Client: How does a binder grip a site made mostly of loops, where exposed backbone needs hydrogen-bond partners and prolines and valines offer only small nonpolar patches? My target is a Csn2 family CRISPR-associated protein from Monoglobus pectinilyticus.

Target sequence: MMLVHPYITEEIVFNENIINILVIENQPFFAEIISDIYNQTLRLPGRVVLSDDNIPIEIHKHMKLLTQIVPFDINERTLTSKFYSALKNIAVDEEHYYNTQEMIAKIKQYIFNLYDSFDYDLTIEDDIDISNLLKLFGLKFNEECLSISEKIIEHMLAVTEFEGEKIFVFVNLKSYIPEAELEALYKTAIHHKLKLLLIESTDRALLKHEKKLVIDNDLCEI

Starting 64-residue minibinder: MSKAYYAQSSDGKYVIYLKLKGDKATAFIYDAKTNMAIALLNFDSNDLTEEEFFEIAEEYLEER

Co-folded model of the target and the binder:
Amino acid sequence: MMLVHPYITEEIVFNENIINILVIENQPFFAEIISDIYNQTLRLPGRVVLSDDNIPIEIHKHMKLLTQIVPFDINERTLTSKFYSALKNIAVDEEHYYNTQEMIAKIKQYIFNLYDSFDYDLTIEDDIDISNLLKLFGLKFNEECLSISEKIIEHMLAVTEFEGEKIFVFVNLKSYIPEAELEALYKTAIHHKLKLLLIESTDRALLKHEKKLVIDNDLCEI
Amino acid sequence: MSKAYYAQSSDGKYVIYLKLKGDKATAFIYDAKTNMAIALLNFDSNDLTEEEFFEIAEEYLEER
């Protein structure tokens, strides 16, 4: 699996043991690359190509762009929606469907008891979507007492489980996370076979596990 | 930064970028209406002209 671009000579090859760093010091090109990835995650046009065996694959399915590091939101809307869908599937499986139906009936009965003092002829939906109940209770991943790097790890693991495998693309992550903490994040990511791309505006010292490509202010590749 | 040559296909359906790297070339093929990437074509030759690379890429597209 590779990320390629018509104006970048080198290919960015993803494997589970390497953290890819793309440094773009040229501001217009940095903005263009980030904008292209962002648009392509929304099924809009861009010049970036993600390929598997030289076949273009859909960036909106296979990449996740993480531009906002502070605050970092583990409970991003796409993730929580997929998580609720997974729980809904459990709630209607052979083991749980009877108990789920029984709980819904009890809630309906409670609602009838609340309005029993009124003379209205009221109706309620027969088909209750359990995912809406989960959303109503605000079921979410706990963020309490987590560092930025811990939140990032938890988010990537949850996304991988509930949305599927992604290449996680960060923008200027090295501006937020000290080198020692970043190396610990890399070890955890490699252990879980996560694929990372760090797009950086500033060239910094090469860390363990990194493969770096630098595009300087004159658009030369180093 | 790589040298990229740009052309539109003769039928106007595609936009083609040709990237050169050493003795290899890659054609990036985008749909002209949607601007979505549809194919990557790899060539292993320094002996082809830019025009010959675009002709090969167009021939591939006509066969699809």
């Amino acid at each position: 699996m590779m990320l390629v671009h018509p104006y970048i000579t080198e290919e960015i090859v993803f494997n589970e043991n390497i953290i890819n760093i793309l440094v773009i010091e040229n501001q217009p090109f940095f903005a263009e690359i980030i904008s292209d990835i962002y648009n392509q995650t929304l099924r809009l046009p861009g010049r970036v190509v993600l390929s598997d065996d030289n076949i273009p694959i859909e960036i909106h399915k296979h990449m996740k762009l993480l531009t906002q590091i502070v605050p970092f939101d583990i409970n991003e809307r796409t993730l929580t929606s997929k998580f609720y869908s997974a729980l809904k599937n459990i709630a209607v499986d052979e083991e749980h469907y009877y108990n789920t139906q029984e709980m819904i009936a009890k809630i309906k009965q409670y609602i009838f008891n609340l309005y029993d003092s009124f003379d209205y002829d009221l109706t309620i939906e027969d088909d209750i979507d359990i995912s809406n109940l989960l959303k109503l209770f605000g079921l979410k991943f706990n963020e309490e007492c987590l560092s930025i790097s811990e939140k990032i790890i938890e988010h990537m693991l949850a996304v991988t489980e509930f949305e599927g495998e992604k290449i996680f693309v960060f923008v200027n992550l090295k501006s937020y996370i000290p080198e020692a903490e970043l190396e610990a994040l890399y070890k955890t990511a490699i252990h879980h076979k996560l694929k990372l791309l760090l797009i950086e505006s500033t060239d910094r010292a090469l860390l363990k596990h990194e493969k770096k490509l630098v595009i300087d202010n004159d658009l030369c590749e180093i | 930064m790589s040298k990229a040559y740009y052309a539109q296909s003769s039928d106007g359906k595609y936009v083609i970028y040709l990237k050169l790297k050493g003795d290899k070339a890659t054609a990036f093929i985008y749909d002209a209406k949607t601007n979505m990437a549809i194919a990557l074509l790899n060539f292993d030759s320094n002996d082809l002209t830019e025009e010959e690379f675009f002709e090969i890429a167009e021939e591939y597209l006509e066969e699809r």

Consultant: It has to match polar groups and cover those patches without crowding them. All structures and binding changes here are computed predictions, not measurements. Each variant is compared with the parent sequence, the best design so far.

Client: Take Tyr17Glu/Leu20Tyr/Phe28Trp/Ile38Leu, in the binder's strands. Tyr17 lies against target Pro6, Tyr7 and Arg47, and Phe28 against target Val4, His5, Pro6 and Val49. The other two only graze the target.

Consultant: Predicted binding is greatly reduced, with no reliable pose. Putting a charge at 17 or a larger ring at 28 may spoil the fit around target Pro6, but neither is tested alone.

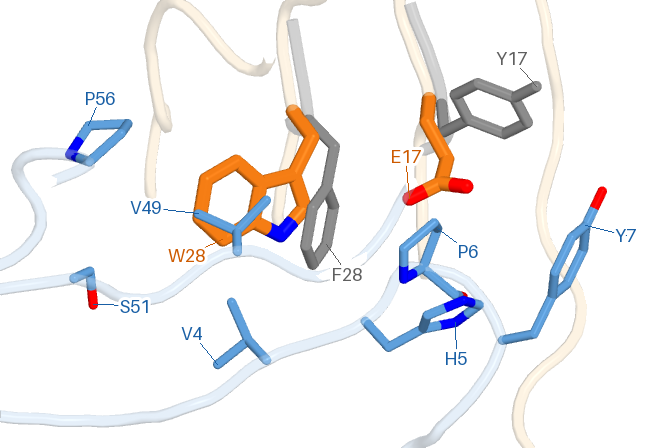
Phe28Trp and Tyr17Glu are overlaid on the parent's pose, with old side chains gray, new ones orange, and target residues, including Pro6, Tyr7 and Val49, blue. Dashes in these pictures mark polar contacts in a single prediction; only those that persist from model to model count as bonds in the text.

Client: What about Ala4Phe/Phe28Asn/Ile38Val/Ala39Leu? Besides Phe28, it replaces first-strand Ala4, which touches target Pro6 and Tyr7, and two residues skimming target Pro56.

Consultant: Again predicted binding is sharply reduced, and placement is uncertain. Small, polar asparagine probably covers the nonpolar patch poorly, though the other replacements may contribute.

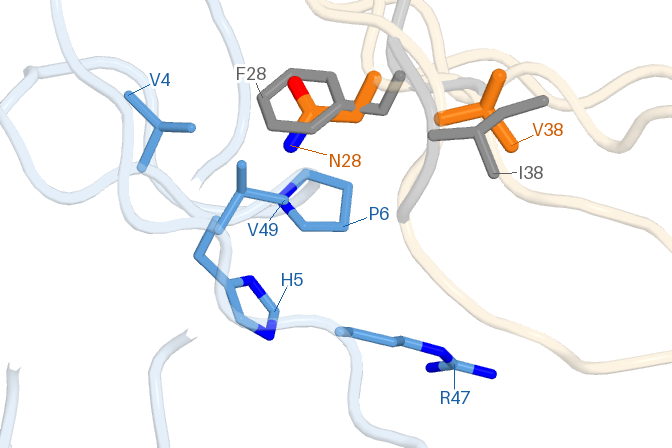
Phe28Asn and Ile38Val appear with target Val4, Pro6 and Val49.

Client: And Met1Phe/Tyr30Arg/Ala37Leu/Ile38Phe? Met1 touches target Tyr7, Phe29 and Leu219. Third-strand Tyr30 hydrogen-bonds to target Arg47's backbone and, like loop residue Ala37, covers target Val49.

Consultant: Predicted binding is much reduced. With no dependable pose, repulsion between the new arginine and target Arg47 is only a guess.

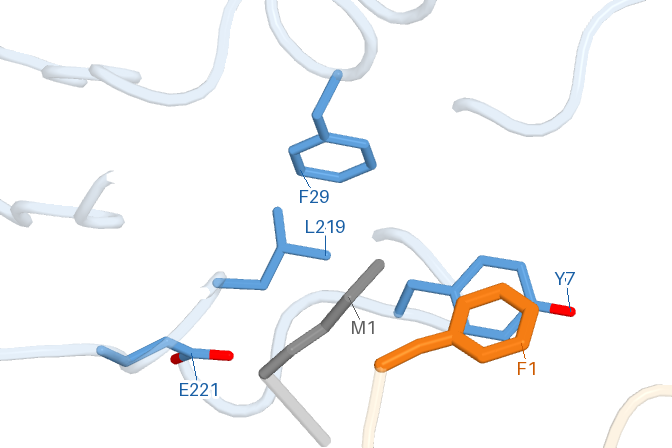
Met1Phe is overlaid on the parent's pose beside target Tyr7, Phe29 and Leu219.

Client: Suppose only those two neighbours of target Val49 change, as Tyr30Gln/Ala37Trp?

Consultant: Predicted binding is essentially unchanged, so the parent sequence stays. Gln30 makes no lasting contact, but Trp37 hydrogen-bonds to the target backbone at Gly46 and Val48 and covers Arg47, Val49 and Pro56. One aromatic plausibly compensates for losing another.

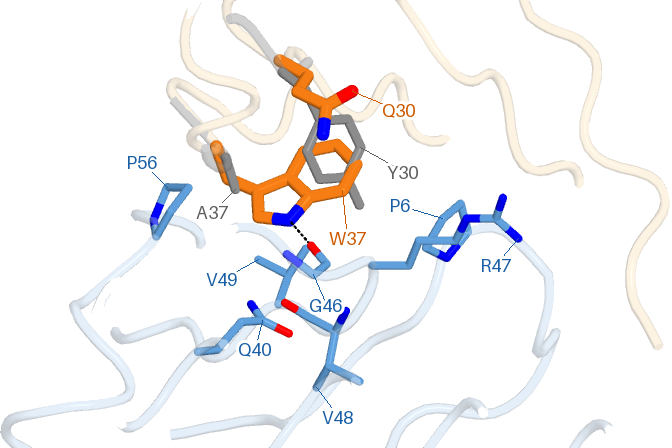
Ala37Trp and Tyr30Gln are shown with target Gly46 through Val49.

Client: Next is Ala4Val/Val15Glu. Ala4 meets target Pro6 and Tyr7, while second-strand Val15 has no stable partner.

Consultant: Predicted binding is improved, and this becomes the parent sequence. Binder Val4 touches target Tyr7, and Glu15 has no steady contact. Binder Lys19 gains a hydrogen bond to target His5's backbone, while the binder's first two residues lose backbone bonds. Valine suits strands, but the contacts don't clearly explain the gain.

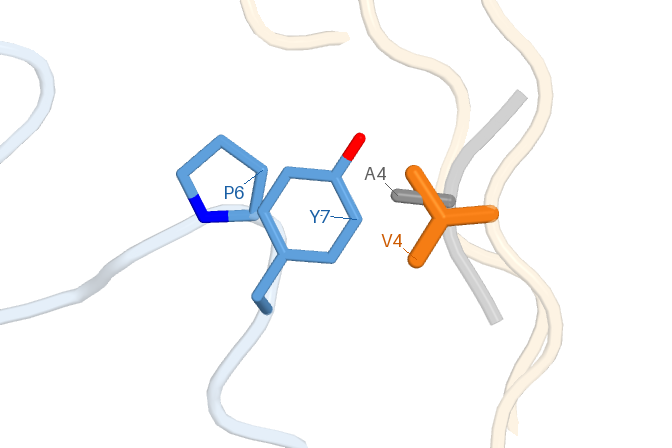
Ala4Val is drawn beside target Pro6 and Tyr7.

Client: How does Lys21Tyr/Thr34Asp/Ala39Val/Asn42Thr fare? In the strands, Lys21 touches target Thr9 and pairs with Glu10, and Asn42 hydrogen-bonds to target Asn54. The others are peripheral.

Consultant: This variant's predicted binding is reduced. Tyr21 still touches target Thr9, but the salt bridge and hydrogen bond disappear, and binder Leu40 leaves target Val4. These losses may add up without any one being decisive.

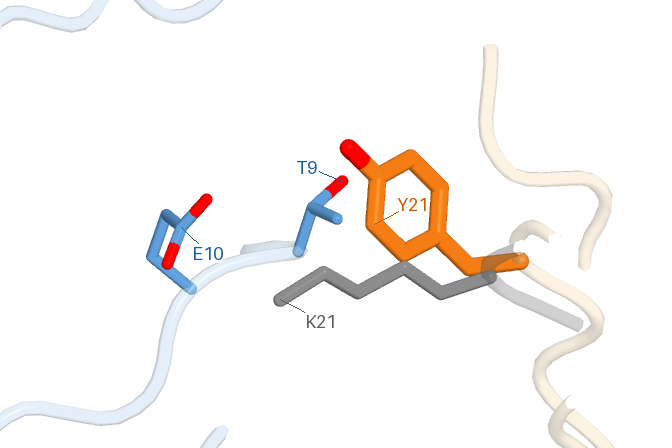
Lys21Tyr appears with target Thr9 and Glu10.

Client: Consider Ser2Met/Lys19Gln/Lys21Val/Met36Gln. Ser2, near the terminus, hydrogen-bonds to target Thr9, and second-strand Lys19 to the target backbone at His5 and Ile8. Lys21 has its salt bridge, and Met36 brushes the target's Pro45 loop.

Consultant: Predicted binding is improved, and all four replacements carry forward. Met2 rests on target Tyr7 and Thr9, Val21 keeps the Thr9 contact, and Gln36 has no steady partner. Gln19 bonds to the target backbone at His5, Pro6 and Ile8. Its amide both donates and accepts hydrogen bonds, which may suit this loop, though its share isn't isolated. The salt bridge appears dispensable.

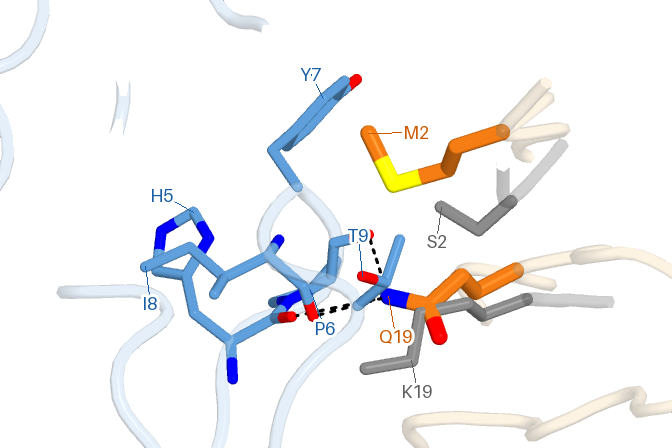
Lys19Gln and Ser2Met are shown along target His5 through Thr9.

Client: What of Met1Ser/Ile38Val/Asn42Pro/Glu62Arg? Of these, only Asn42 now has a definite contact, its bond to target Asn54.

Consultant: Predicted binding is about the same, and the variant isn't kept. Pro42 merely grazes target Asn54, suggesting that hydrogen bond matters little.

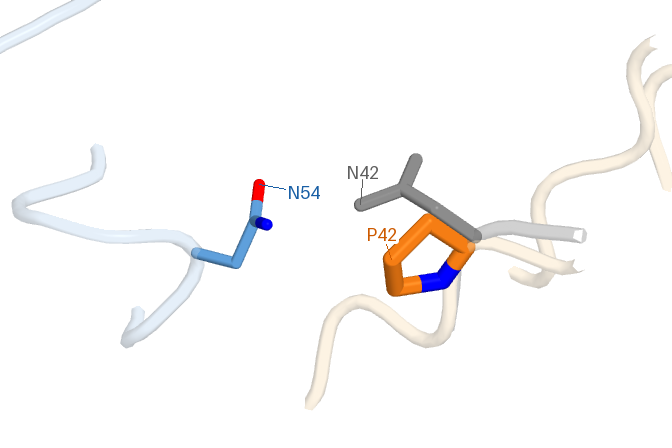
Asn42Pro is drawn with target Asn54.

Client: Then Met2Ser/Glu15Val/Gln19Lys/Asn35Gln? Met2 and Gln19 hold the target's Tyr7 loop, Glu15 now forms a salt bridge with target Arg47, and loop residue Asn35 touches target Pro45.

Consultant: There is a large reduction in predicted binding. Gln35 keeps its contact, but Ser2 trades packing for a hydrogen bond to target Thr9, Val15 loses the bridge, and Lys19 misses the bond to target Pro6. Undoing three earlier replacements together probably accounts for it.

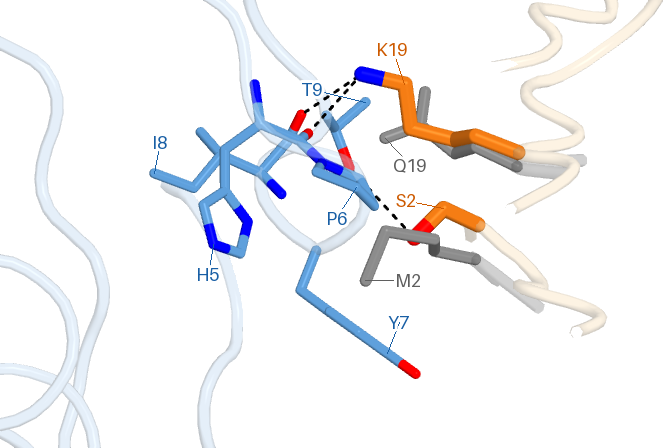
Gln19Lys and Met2Ser appear along target His5 through Thr9.

Client: And Glu15His/Val21Ser/Asn35Asp/Ala37Leu? On the target, the first three meet Arg47, Thr9 and Pro45 respectively, while the alanine touches Val49 and Pro56.

Consultant: Predicted binding is strongly reduced, even though Asp35 takes over the salt bridge to target Arg47. Leu37 keeps alanine's partners, but binder Tyr30 and Leu40 both lose target Val49. Branched leucine may wedge them away, though size alone seems insufficient, since tryptophan is tolerated alongside Gln30.

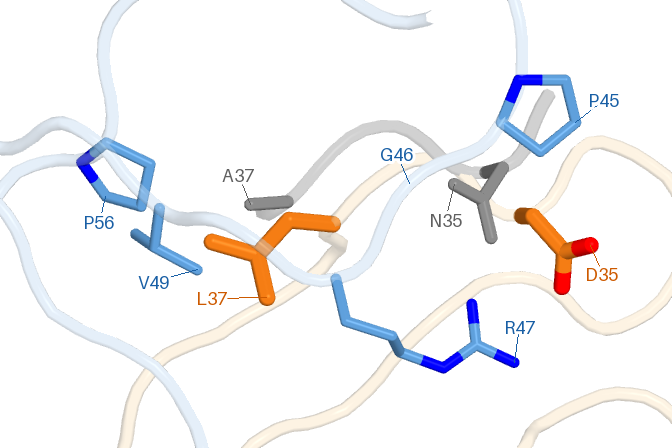
Asn35Asp and Ala37Leu are shown with target Pro45, Arg47, Val49 and Pro56.

Client: What happens with Met2Pro/Ser10Arg/Asn35Gly/Ser45Ala, all in loops? Met2 covers target Tyr7 and Thr9, Asn35 meets target Pro45, and neither serine has a steady contact.

Consultant: Predicted binding is effectively unchanged, so the parent sequence stands. Pro2 touches target Tyr7 and Ile8, Gly35 skims target Pro45 and Gly46, and binder Met1 regains its original contacts. The terminus seems able to settle in several ways.

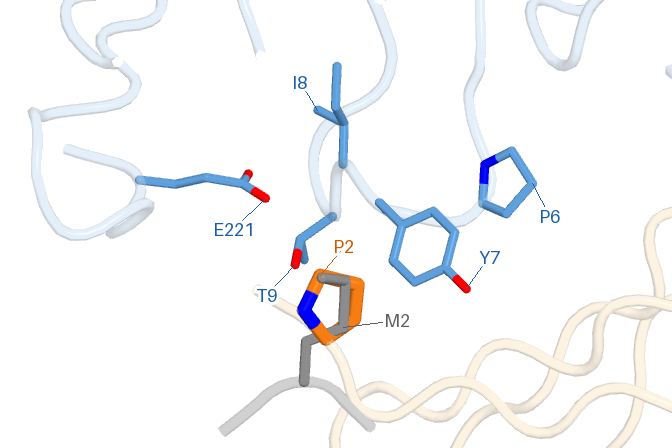
Met2Pro is drawn with target Tyr7, Ile8 and Thr9.

Client: Gln19His/Phe28Ser changes the backbone-binding amide and the ring over target Val4, His5 and Pro6. What follows?

Consultant: Predicted binding is greatly reduced, and no convincing pose emerges. Serine likely leaves the patch uncovered, and histidine may not reproduce glutamine's bonding geometry.

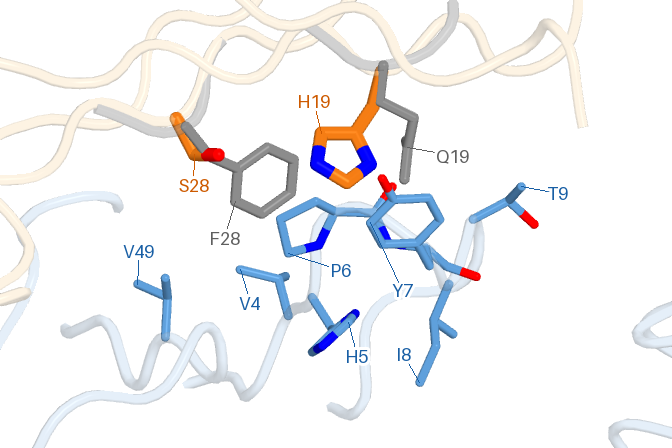
Gln19His and Phe28Ser are overlaid on the parent's pose near target Val4 through Thr9.

Client: How about Gln19Ile/Phe28His/Asn35Ala/Ala37Val, changing the same pair plus the loop residues on target Pro45, Val49 and Pro56?

Consultant: Here too predicted binding is far lower, without a trustworthy pose. Isoleucine's side chain cannot hydrogen-bond, and histidine is more polar than phenylalanine. Either could matter.

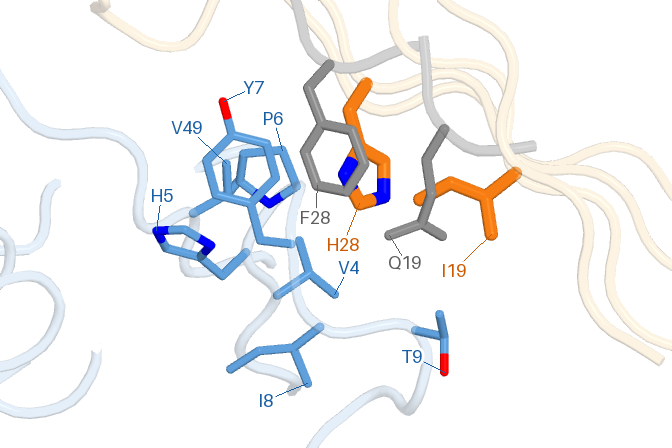
Phe28His and Gln19Ile appear with target Val4 through Thr9 and Val49.

Client: And Met2Trp/Tyr17Gln? Met2 lies on target Tyr7 and Thr9. Tyr17 spans target Pro6, Tyr7 and Arg47, hydrogen-bonding to the last.

Consultant: Predicted binding is sharply reduced. Trp2 keeps methionine's partners, whereas Gln17 retains only target Pro6. Losing the tyrosine that bridges two target loops is the likelier cause.

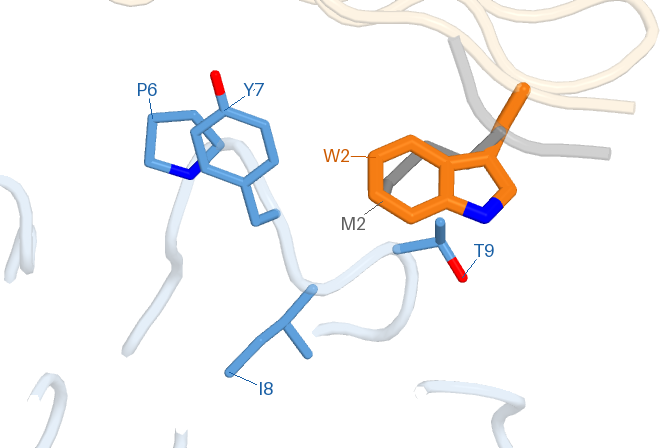
Met2Trp is shown beside target Tyr7 and Thr9.

Client: What about Tyr30Asn/Ala37Pro? Tyr30 bonds to target Arg47's backbone and lies against Arg47 and Val49, while Ala37 touches target Val49 and Pro56.

Consultant: The pair leaves predicted binding much reduced. Pro37 keeps alanine's contacts, but Asn30 only brushes target Gly46. Presumably nothing makes up for the missing ring as Trp37 may do.

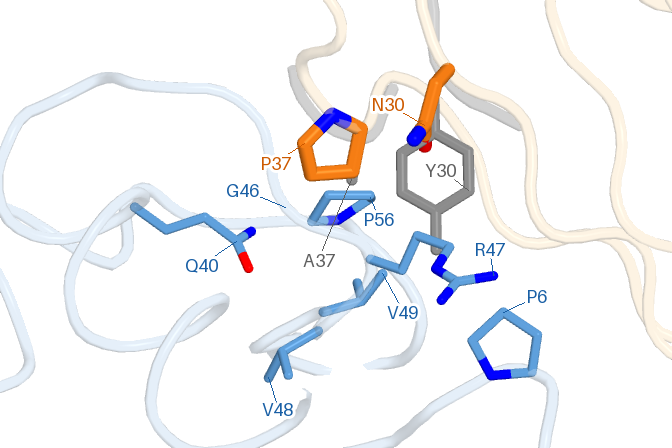
Ala37Pro and Tyr30Asn are drawn with target Gly46, Arg47, Val49 and Pro56.

Client: Tyr30Thr/Ala37Val/Leu40Tyr/Asn42Thr changes those two and the fourth strand, where Leu40 covers target Val4 and Val49 and Asn42 bonds to target Asn54. The result?

Consultant: Predicted binding is heavily reduced, with no well-defined pose. Removing one ring and adding another elsewhere may disrupt the fit around target Val49.

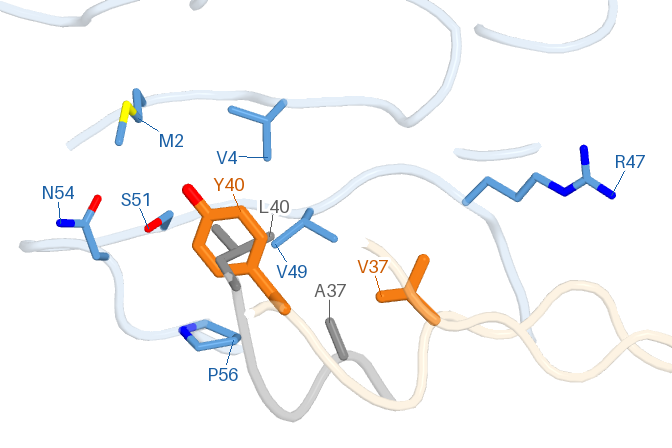
Leu40Tyr and Ala37Val appear with target Val4, Val49, Asn54 and Pro56.

Client: And Met1Ser/Ala27Ile/Thr34Ser/Asn35Gly? Only Asn35 has a steady contact, with target Pro45.

Consultant: Predicted binding is improved, and these replacements are kept. Ser34 forms a backbone-to-backbone hydrogen bond with target Leu44, and Gly35's backbone bonds to target Gln40. Binder Gln36 reaches target Glu58, while Ser1 and Ile27 make no steady contact. Glycine may let the loop bend closer, but it also occurs in an earlier neutral variant, so its companions probably matter.

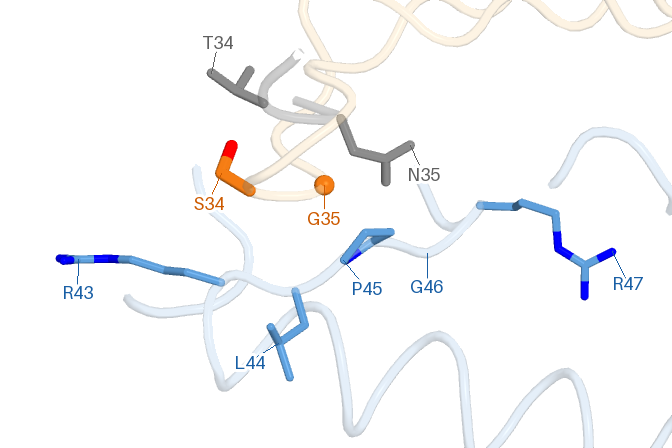
Asn35Gly and Thr34Ser are shown beside target Arg43 through Arg47.

Client: Which design is best overall?

Consultant: That last variant, with a confidently modelled interface and predicted binding greatly improved over the start. It carries Met1Ser/Ser2Met/Ala4Val/Val15Glu/Lys19Gln/Lys21Val/Ala27Ile/Thr34Ser/Asn35Gly/Met36Gln.

Final sequence: SMKVYYAQSSDGKYEIYLQLVGDKATIFIYDAKSGQAIALLNFDSNDLTEEEFFEIAEEYLEER

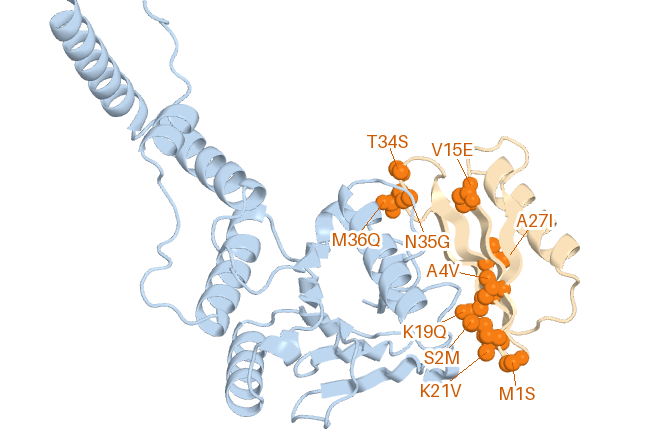
The final complex shows the target in pale blue and the binder in pale orange, with side chains that differ from the start as orange spheres.

Client: So what does this target want from a binder?

Consultant: The predictions favor an aromatic centre on the binder's sheet: Tyr17 between target Pro6, Tyr7 and Arg47, Phe28 over target Val4 through Pro6, and Tyr30 on target Arg47 and Val49. Beside them, small Ala37 and aliphatic Leu40 complete the cover of target Val49.

Around that centre, they favor nonpolar side chains at binder positions 2, 4 and 21, along target Pro6 through Thr9, with glutamine at 19 bonding to that loop's backbone. Small residues at binder positions 34 and 35 accompany backbone bonds to target Leu44 and Gln40.

They disfavor polar or charged replacements for the central aromatics, the one tolerated case being Gln30 paired with Trp37. Extra bulk near target Val49 calls for caution, and a new salt bridge need not offset lost packing. Because every variant combines replacements, these preferences are best supported as combinations.